# A nanobody against an Orientia tsutsugamushi TPR repeat family protein

Target sequence: MAVAYYAKGISLCELWQHQKAIKHYGAAIQYNPNDADFYISKGISLYELGQHQEAIDLFRNWLR

Starting nanobody, numbered sequentially rather than by an antibody scheme: QVQLQESGGGLVQPGGSLRLSCAASGFTLSTDHMSWVRQAPGEGREWVSTIARGTGRAYYADSVEGRFTIARDNVKNTLYLLMDSLKSDDTAVYYCARVSGSGDEPGKTYWGQGTQVTVSS

Co-folded model of the target and the binder:
Amino acid sequence: MAVAYYAKGISLCELWQHQKAIKHYGAAIQYNPNDADFYISKGISLYELGQHQEAIDLFRNWLR
Amino acid sequence: QVQLQESGGGLVQPGGSLRLSCAASGFTLSTDHMSWVRQAPGEGREWVSTIARGTGRAYYADSVEGRFTIARDNVKNTLYLLMDSLKSDDTAVYYCARVSGSGDEPGKTYWGQGTQVTVSS
């Protein structure tokens, strides 16, 4: 389940739809909150949208 | 086996420059998100920079934007951090980090041993 949400987020990123990608990455995190790749991928999309503080918070979760 | 080995740290004066290297083996750099993370004495780990898998787009913490450059050399399978205009606040152990998207332990973070950067007058 988490991998499917993550794969959709990746596809949306490739289409430059970062706002939608964030939603799917968020769903992936809810199903598997221990996968660092989900946090980094979501943080990257947030950074692309200019939402730097939210991205930093996610990176902090990765680093913790 | 996945291995990451940092080098290039040292003592430098404020305003100076350093290039850190992270030699990678057991995986191809471009297939994973690759990051630099630093830790100053008595502090938690701080994200510095990430180069995204696939696209190779680079992202930087606000505190280093415009001064640091992350790069990868896929021929040498080596990640770099070029640091310019160094300040005392940049003093830390710098770690290369790989986050696996696949392989034996998907989603796991792999760390190098770290390299010390000291900026002191």

All structures and binding changes here are computed predictions, not measurements.

## The central helical face

Round 1. Is T50E, in the binder's CDR2, predicted to enhance affinity, reduce it or leave it unchanged?

Result: Predicted affinity is greatly reduced, so the starting design remains the reference. T50 only grazes target I40 and I44, and with glutamate no reliable complex emerges. Burying a charge beside these hydrophobic residues is probably costly.

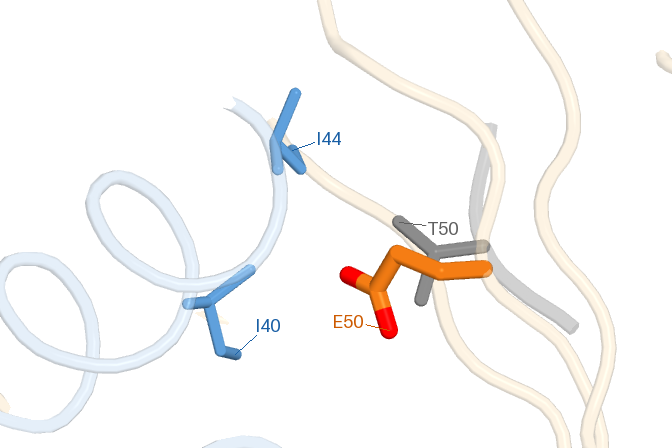
T50E near target I40 and I44, with the old side chain gray, the new one orange and target residues blue. Throughout, dashed lines are the polar contacts of just the one model drawn; the text goes by what most predictions agree on, which may be fewer bonds.

Round 2. Does V99E/T109R, in CDR3, strengthen the binder's predicted hold?

Result: No, modelled binding gets much weaker. V99 rests against target A36, D37, I40 and W62, while T109 touches and hydrogen-bonds to W62. The variant cannot be placed with confidence. Charges may suit this largely nonpolar patch poorly, though neither change is isolated.

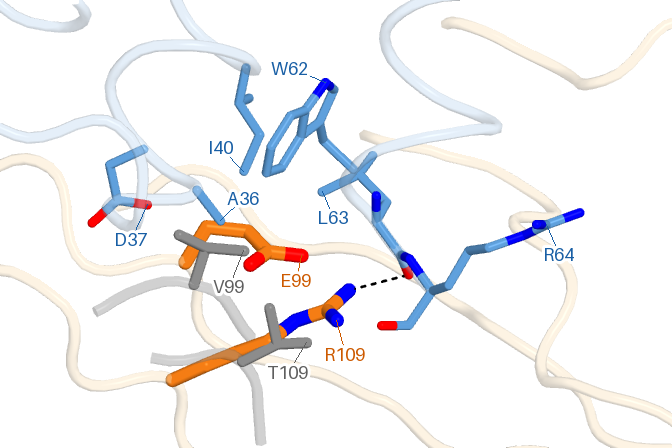
V99E/T109R with target A36, D37, I40 and W62.

Round 3. If only variants predicted to improve binding qualify, does S35Y/V99I?

Result: It doesn't; predicted binding falls sharply. Binder S35, in CDR1, and V99 both meet target W62, and enlarging them together leaves no convincing bound arrangement. Crowding is a plausible cause, from either change or both.

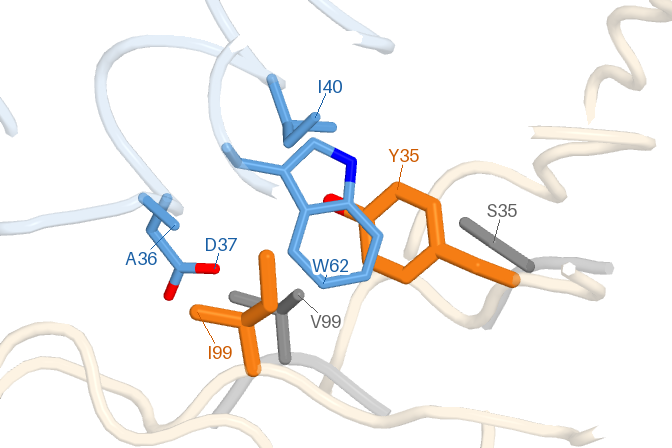
S35Y/V99I with target A36, D37, I40 and W62.

## CDR3 and the target's aspartates

Round 4. How should the binder change S100M be categorised for predicted affinity?

Result: Affinity-reducing in the model. Methionine, like serine, only brushes target D37, so its bulk adds no steady contact. Elsewhere, binder H33 and D62 lose their hydrogen bonds to target S41 and H52, and binder W47 parts from target Y47, suggesting a shifted fit.

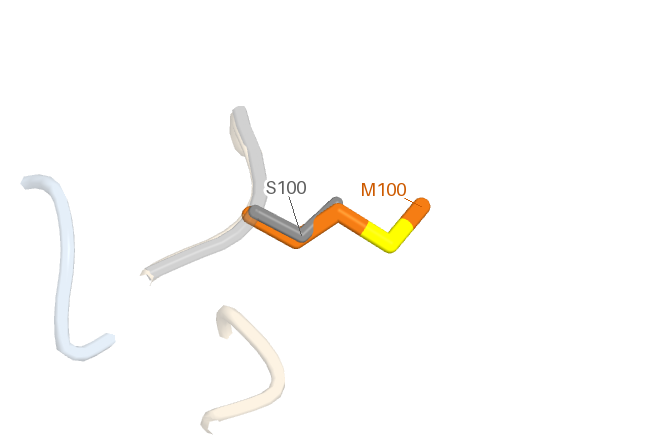
S100M, with no target residue close enough to be drawn.

Round 5. Is G107A expected to tighten the binder's grip?

Result: No, predicted binding stays roughly where it was, and the reference keeps glycine. Alanine preserves the backbone hydrogen bond with target A36, adds one from its backbone to D35 and leans on D37. Binder P106 also gains contact with target N34 and D35, and binder H33 with target I44. The contacts don't explain why these additions bring no benefit.

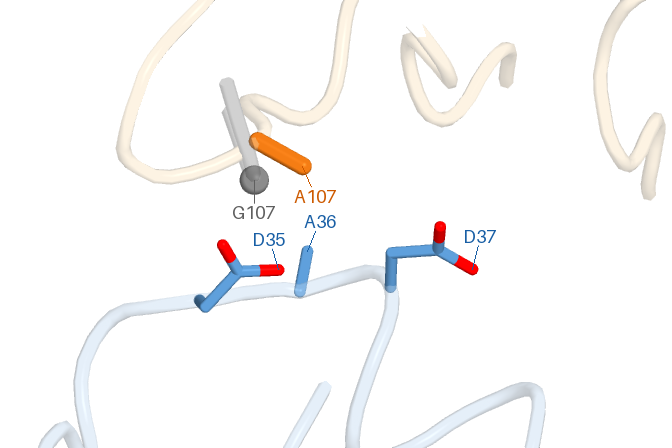
G107A with target D35, A36 and D37.

Round 6. With a budget only for predicted improvements, does S102R qualify?

Result: It qualifies; predicted binding goes up, and S102R enters the reference. Binder S102 has no lasting target contact, whereas arginine lies against target Y6 and forms salt bridges with D35 and D37. Binder H33 also gains contact with target I44. A long, positive side chain seems to reach an acidic patch that serine cannot.

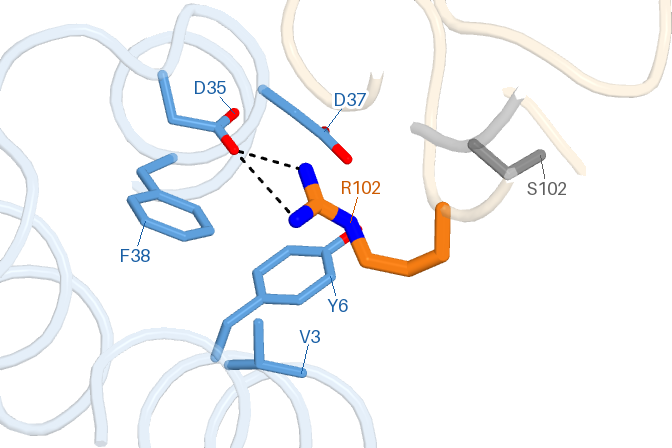
S102R with target Y6, D35 and D37.

## The centre and its acidic flanks

Round 7. Is H33R/A97F affinity-enhancing, affinity-reducing or neutral in the model?

Result: Strongly affinity-reducing, as modelled. In the reference, CDR1's H33 sits against target I40 and I44 and hydrogen-bonds to S41, while CDR3's A97 touches target W62. The variant has no dependable binding pose. Either larger side chain may be hard to accommodate here.

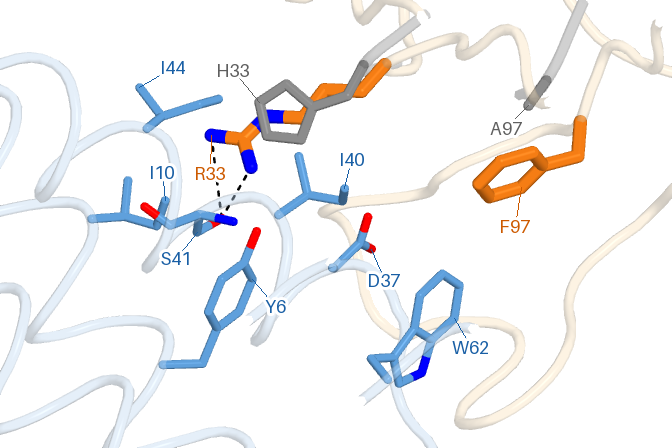
H33R/A97F with target I40, S41, I44 and W62.

Round 8. Does G101R, in CDR3, strengthen predicted binding?

Result: Yes, modelled binding strengthens, and G101R joins S102R in the reference. Glycine scarcely reaches target D37, but arginine lies along Y6 and D37 and forms salt bridges with D35 and D37. Binder H33 switches its hydrogen bond from target S41 to D37 and loses contact with I44. The acidic patch appears able to use a second positive charge.

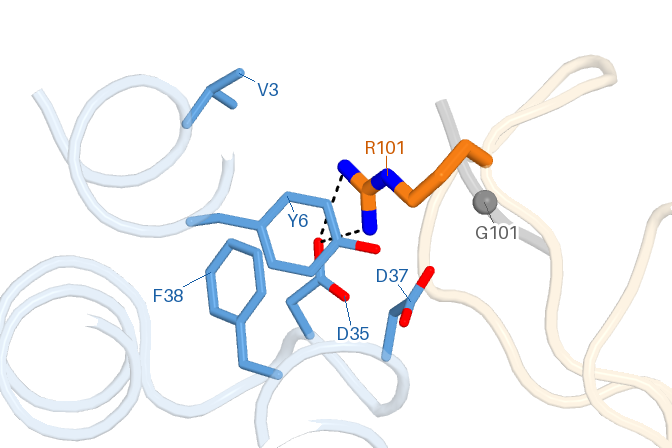
G101R with target Y6, D35 and D37.

Round 9. Does R57E/A97V make the cut as a predicted improvement?

Result: It doesn't; computed binding drops steeply, with no credible complex. R57, in CDR2, forms a salt bridge with target E48, so glutamate would probably turn attraction into repulsion. Valine may also crowd target W62 where binder A97 fits, and the two effects cannot be separated.

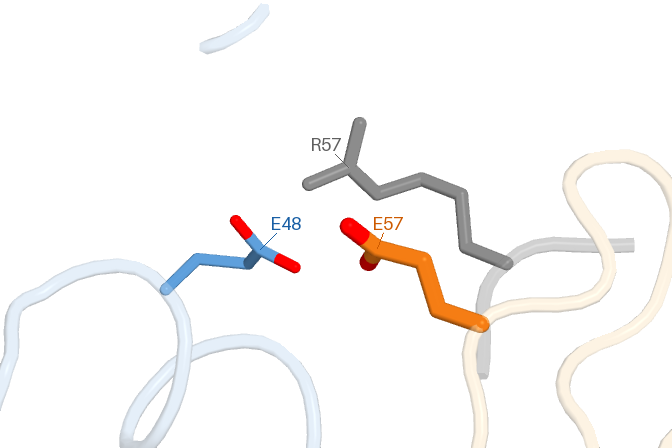
R57E with target E48.

Round 10. Which way, if any, does H33V/R101K move predicted affinity?

Result: Predicted affinity is greatly reduced. Binder H33 touches target I40 and hydrogen-bonds to D37, and binder R101 engages target Y6, D35 and D37. The variant's placement is uncertain. Valine cannot make histidine's hydrogen bond, and lysine keeps the charge but lacks arginine's broad, flat tip. Either loss could matter.

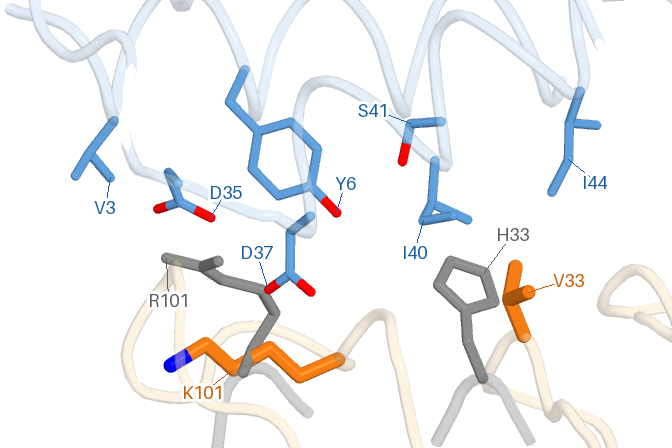
H33V/R101K with target Y6, D35, D37 and I40.

Round 11. Is the binder predicted to hold on more firmly with S35K?

Result: No, predicted binding gets far weaker. The small CDR1 serine lies against target W62, and with lysine the model finds no trustworthy fit. A long, charged side chain probably lacks both room and access to water here.

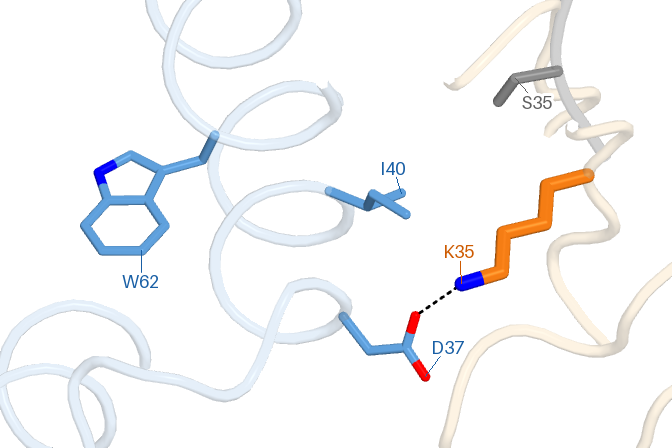
S35K with target D37, I40 and W62.

Round 12. Does P106N, in CDR3, qualify as a predicted gain?

Result: It doesn't; modelled binding goes down a long way. Both proline and asparagine only skim target D35. However, binder R101 loses its contact with target Y6 and its salt bridge to D35, while binder H33 trades its hydrogen bond to target D37 for contact with I44. Proline's rigidity may help the loop present R101.

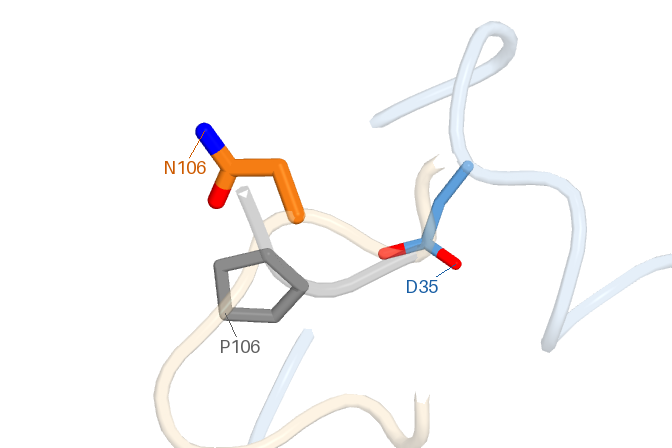
P106N with target D35.

## Around target W62 and E48

Round 13. How would you categorise the predicted effect of V99H?

Result: Strongly affinity-reducing in the prediction. Histidine keeps valine's contacts with target I40 and W62 but loses A36 and D37. Farther off, binder W47 and Y60 let go of target Y47, and binder D62 loses its hydrogen bond to target H52. The larger, more polar ring may tilt the nanobody.

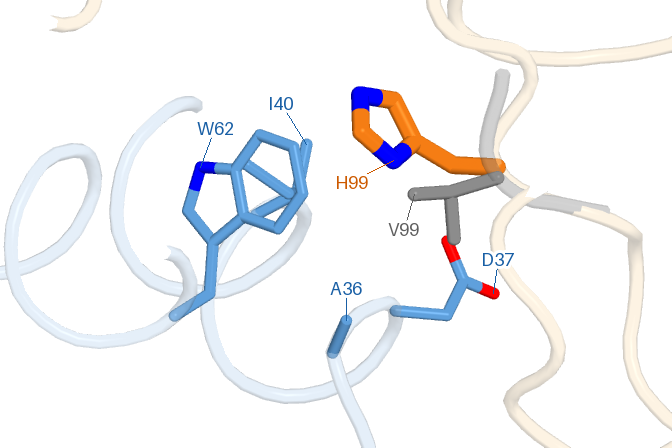
V99H with target A36, D37, I40 and W62.

Round 14. Does A97D strengthen the binder's modelled hold?

Result: No, predicted binding becomes much weaker. Alanine's methyl group meets target W62, and with aspartate no bound structure is predicted reliably. Burying a charge is probably costly. Phenylalanine and valine also fare badly here, so space may be tight, although each comes with another change.

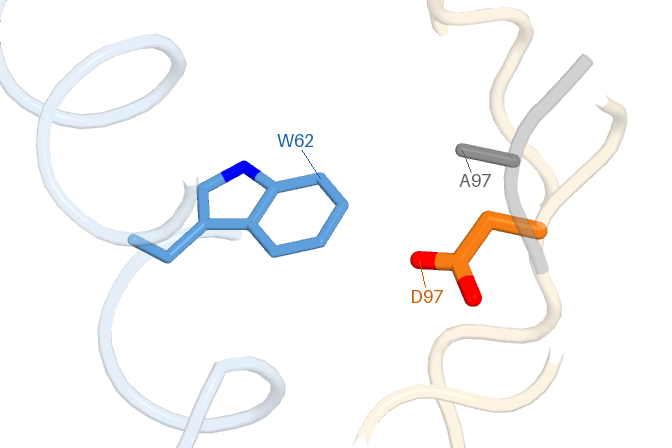
A97D with target W62.

Round 15. Would Y59H/T109E earn a place on a shortlist of predicted improvements?

Result: It wouldn't; computed binding falls heavily, and the variant's position is unresolved. Y59, in CDR2, spans target I44, Y47 and E48 and hydrogen-bonds to E48, which the shorter histidine may not manage. T109E replaces a partner of target W62 with a charged residue. Either change could be responsible.

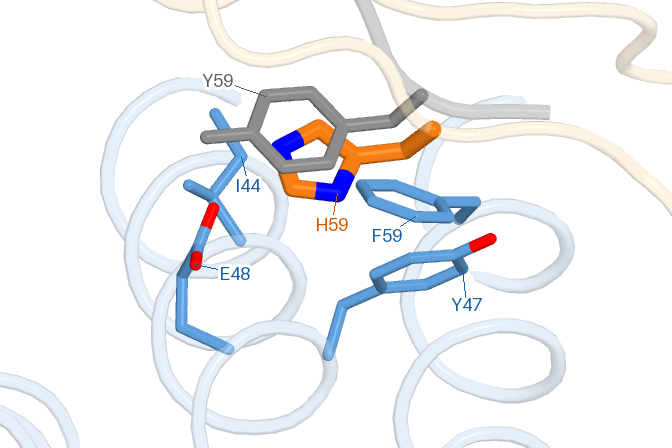
Y59H with target I44, Y47, E48 and F59.

Round 16. Is S35V/R57K predicted to be affinity-enhancing, affinity-reducing or neutral?

Result: Affinity-enhancing in the model, and both changes enter the reference. Binder K57 retains arginine's salt bridge with target E48. Binder V35 only lightly touches target I40 and W62, whereas serine sits closely against W62. Binder T109 loses its hydrogen bond and contact with target W62, and binder H33 its hydrogen bond to target D37. These contacts don't explain the gain. Valine may suit the nonpolar surroundings, but neither change can be credited alone.

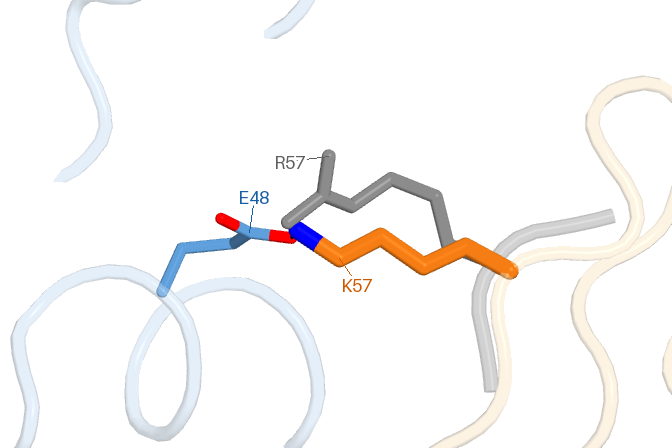
R57K with target E48.

## Around target Y6

Round 17. Does R53H/P106A strengthen the binder's predicted attachment?

Result: No, modelled binding gets weaker, and the reference stands. R53, in CDR2, hydrogen-bonds to target Y6 and forms a salt bridge with D37, while the shorter, mostly neutral histidine makes no persistent contact. Binder A106, like proline, only grazes target D35. Losing the arginine is a plausible cause, but a more flexible CDR3 may contribute.

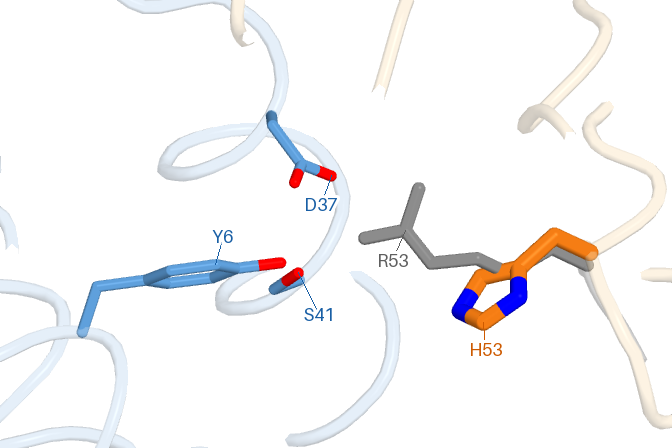
R53H with target Y6, D37 and S41.

## The whole interface

The best design carries S35V/R57K/G101R/S102R. It is predicted to bind far better than the starting nanobody, and its interface is modelled with confidence.

Final sequence: QVQLQESGGGLVQPGGSLRLSCAASGFTLSTDHMVWVRQAPGEGREWVSTIARGTGKAYYADSVEGRFTIARDNVKNTLYLLMDSLKSDDTAVYYCARVSRRGDEPGKTYWGQGTQVTVSS

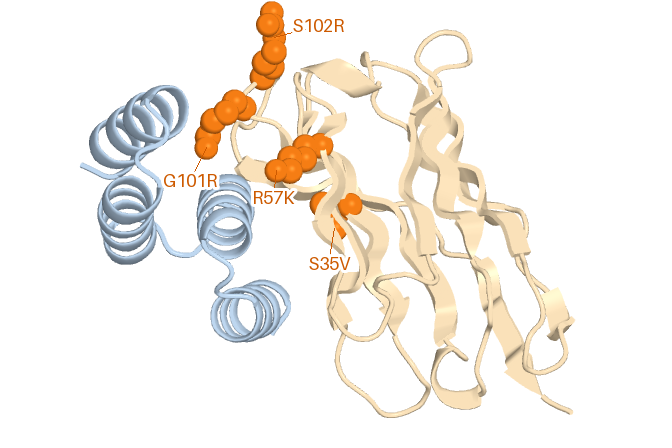
The final complex, with the target pale blue, the binder pale orange and the side chains that differ from the start as orange spheres.

The predictions favor long, positive side chains near target Y6, D35 and D37. Arginines at binder positions 101 and 102 each help as single changes, and R53 serves the same patch. In the final complex R53 and R101 hold it while R102 shows no steady contact, so its lasting role is less certain. Keeping binder P106 is favored, possibly for loop shape, and G107 supplies a backbone hydrogen bond to target A36.

Around target I40 and W62, the predictions favor compact, uncharged binder residues: H33, V35, T50, A97 and V99. Near target Y47 and E48, they favor retaining binder Y59 and a positive residue at 57. The framework, never varied here, completes the interface. Its W47 meets target Y47, I56 and F59, its V37, R45 and W111 surround target L63, and its Y60 backbone and D62 hydrogen-bond to target Y47 and H52.

Above all, the predictions argue against putting charge or much extra bulk into the nonpolar centre. They favor adding charge where a binder loop can reach an opposite charge on the target.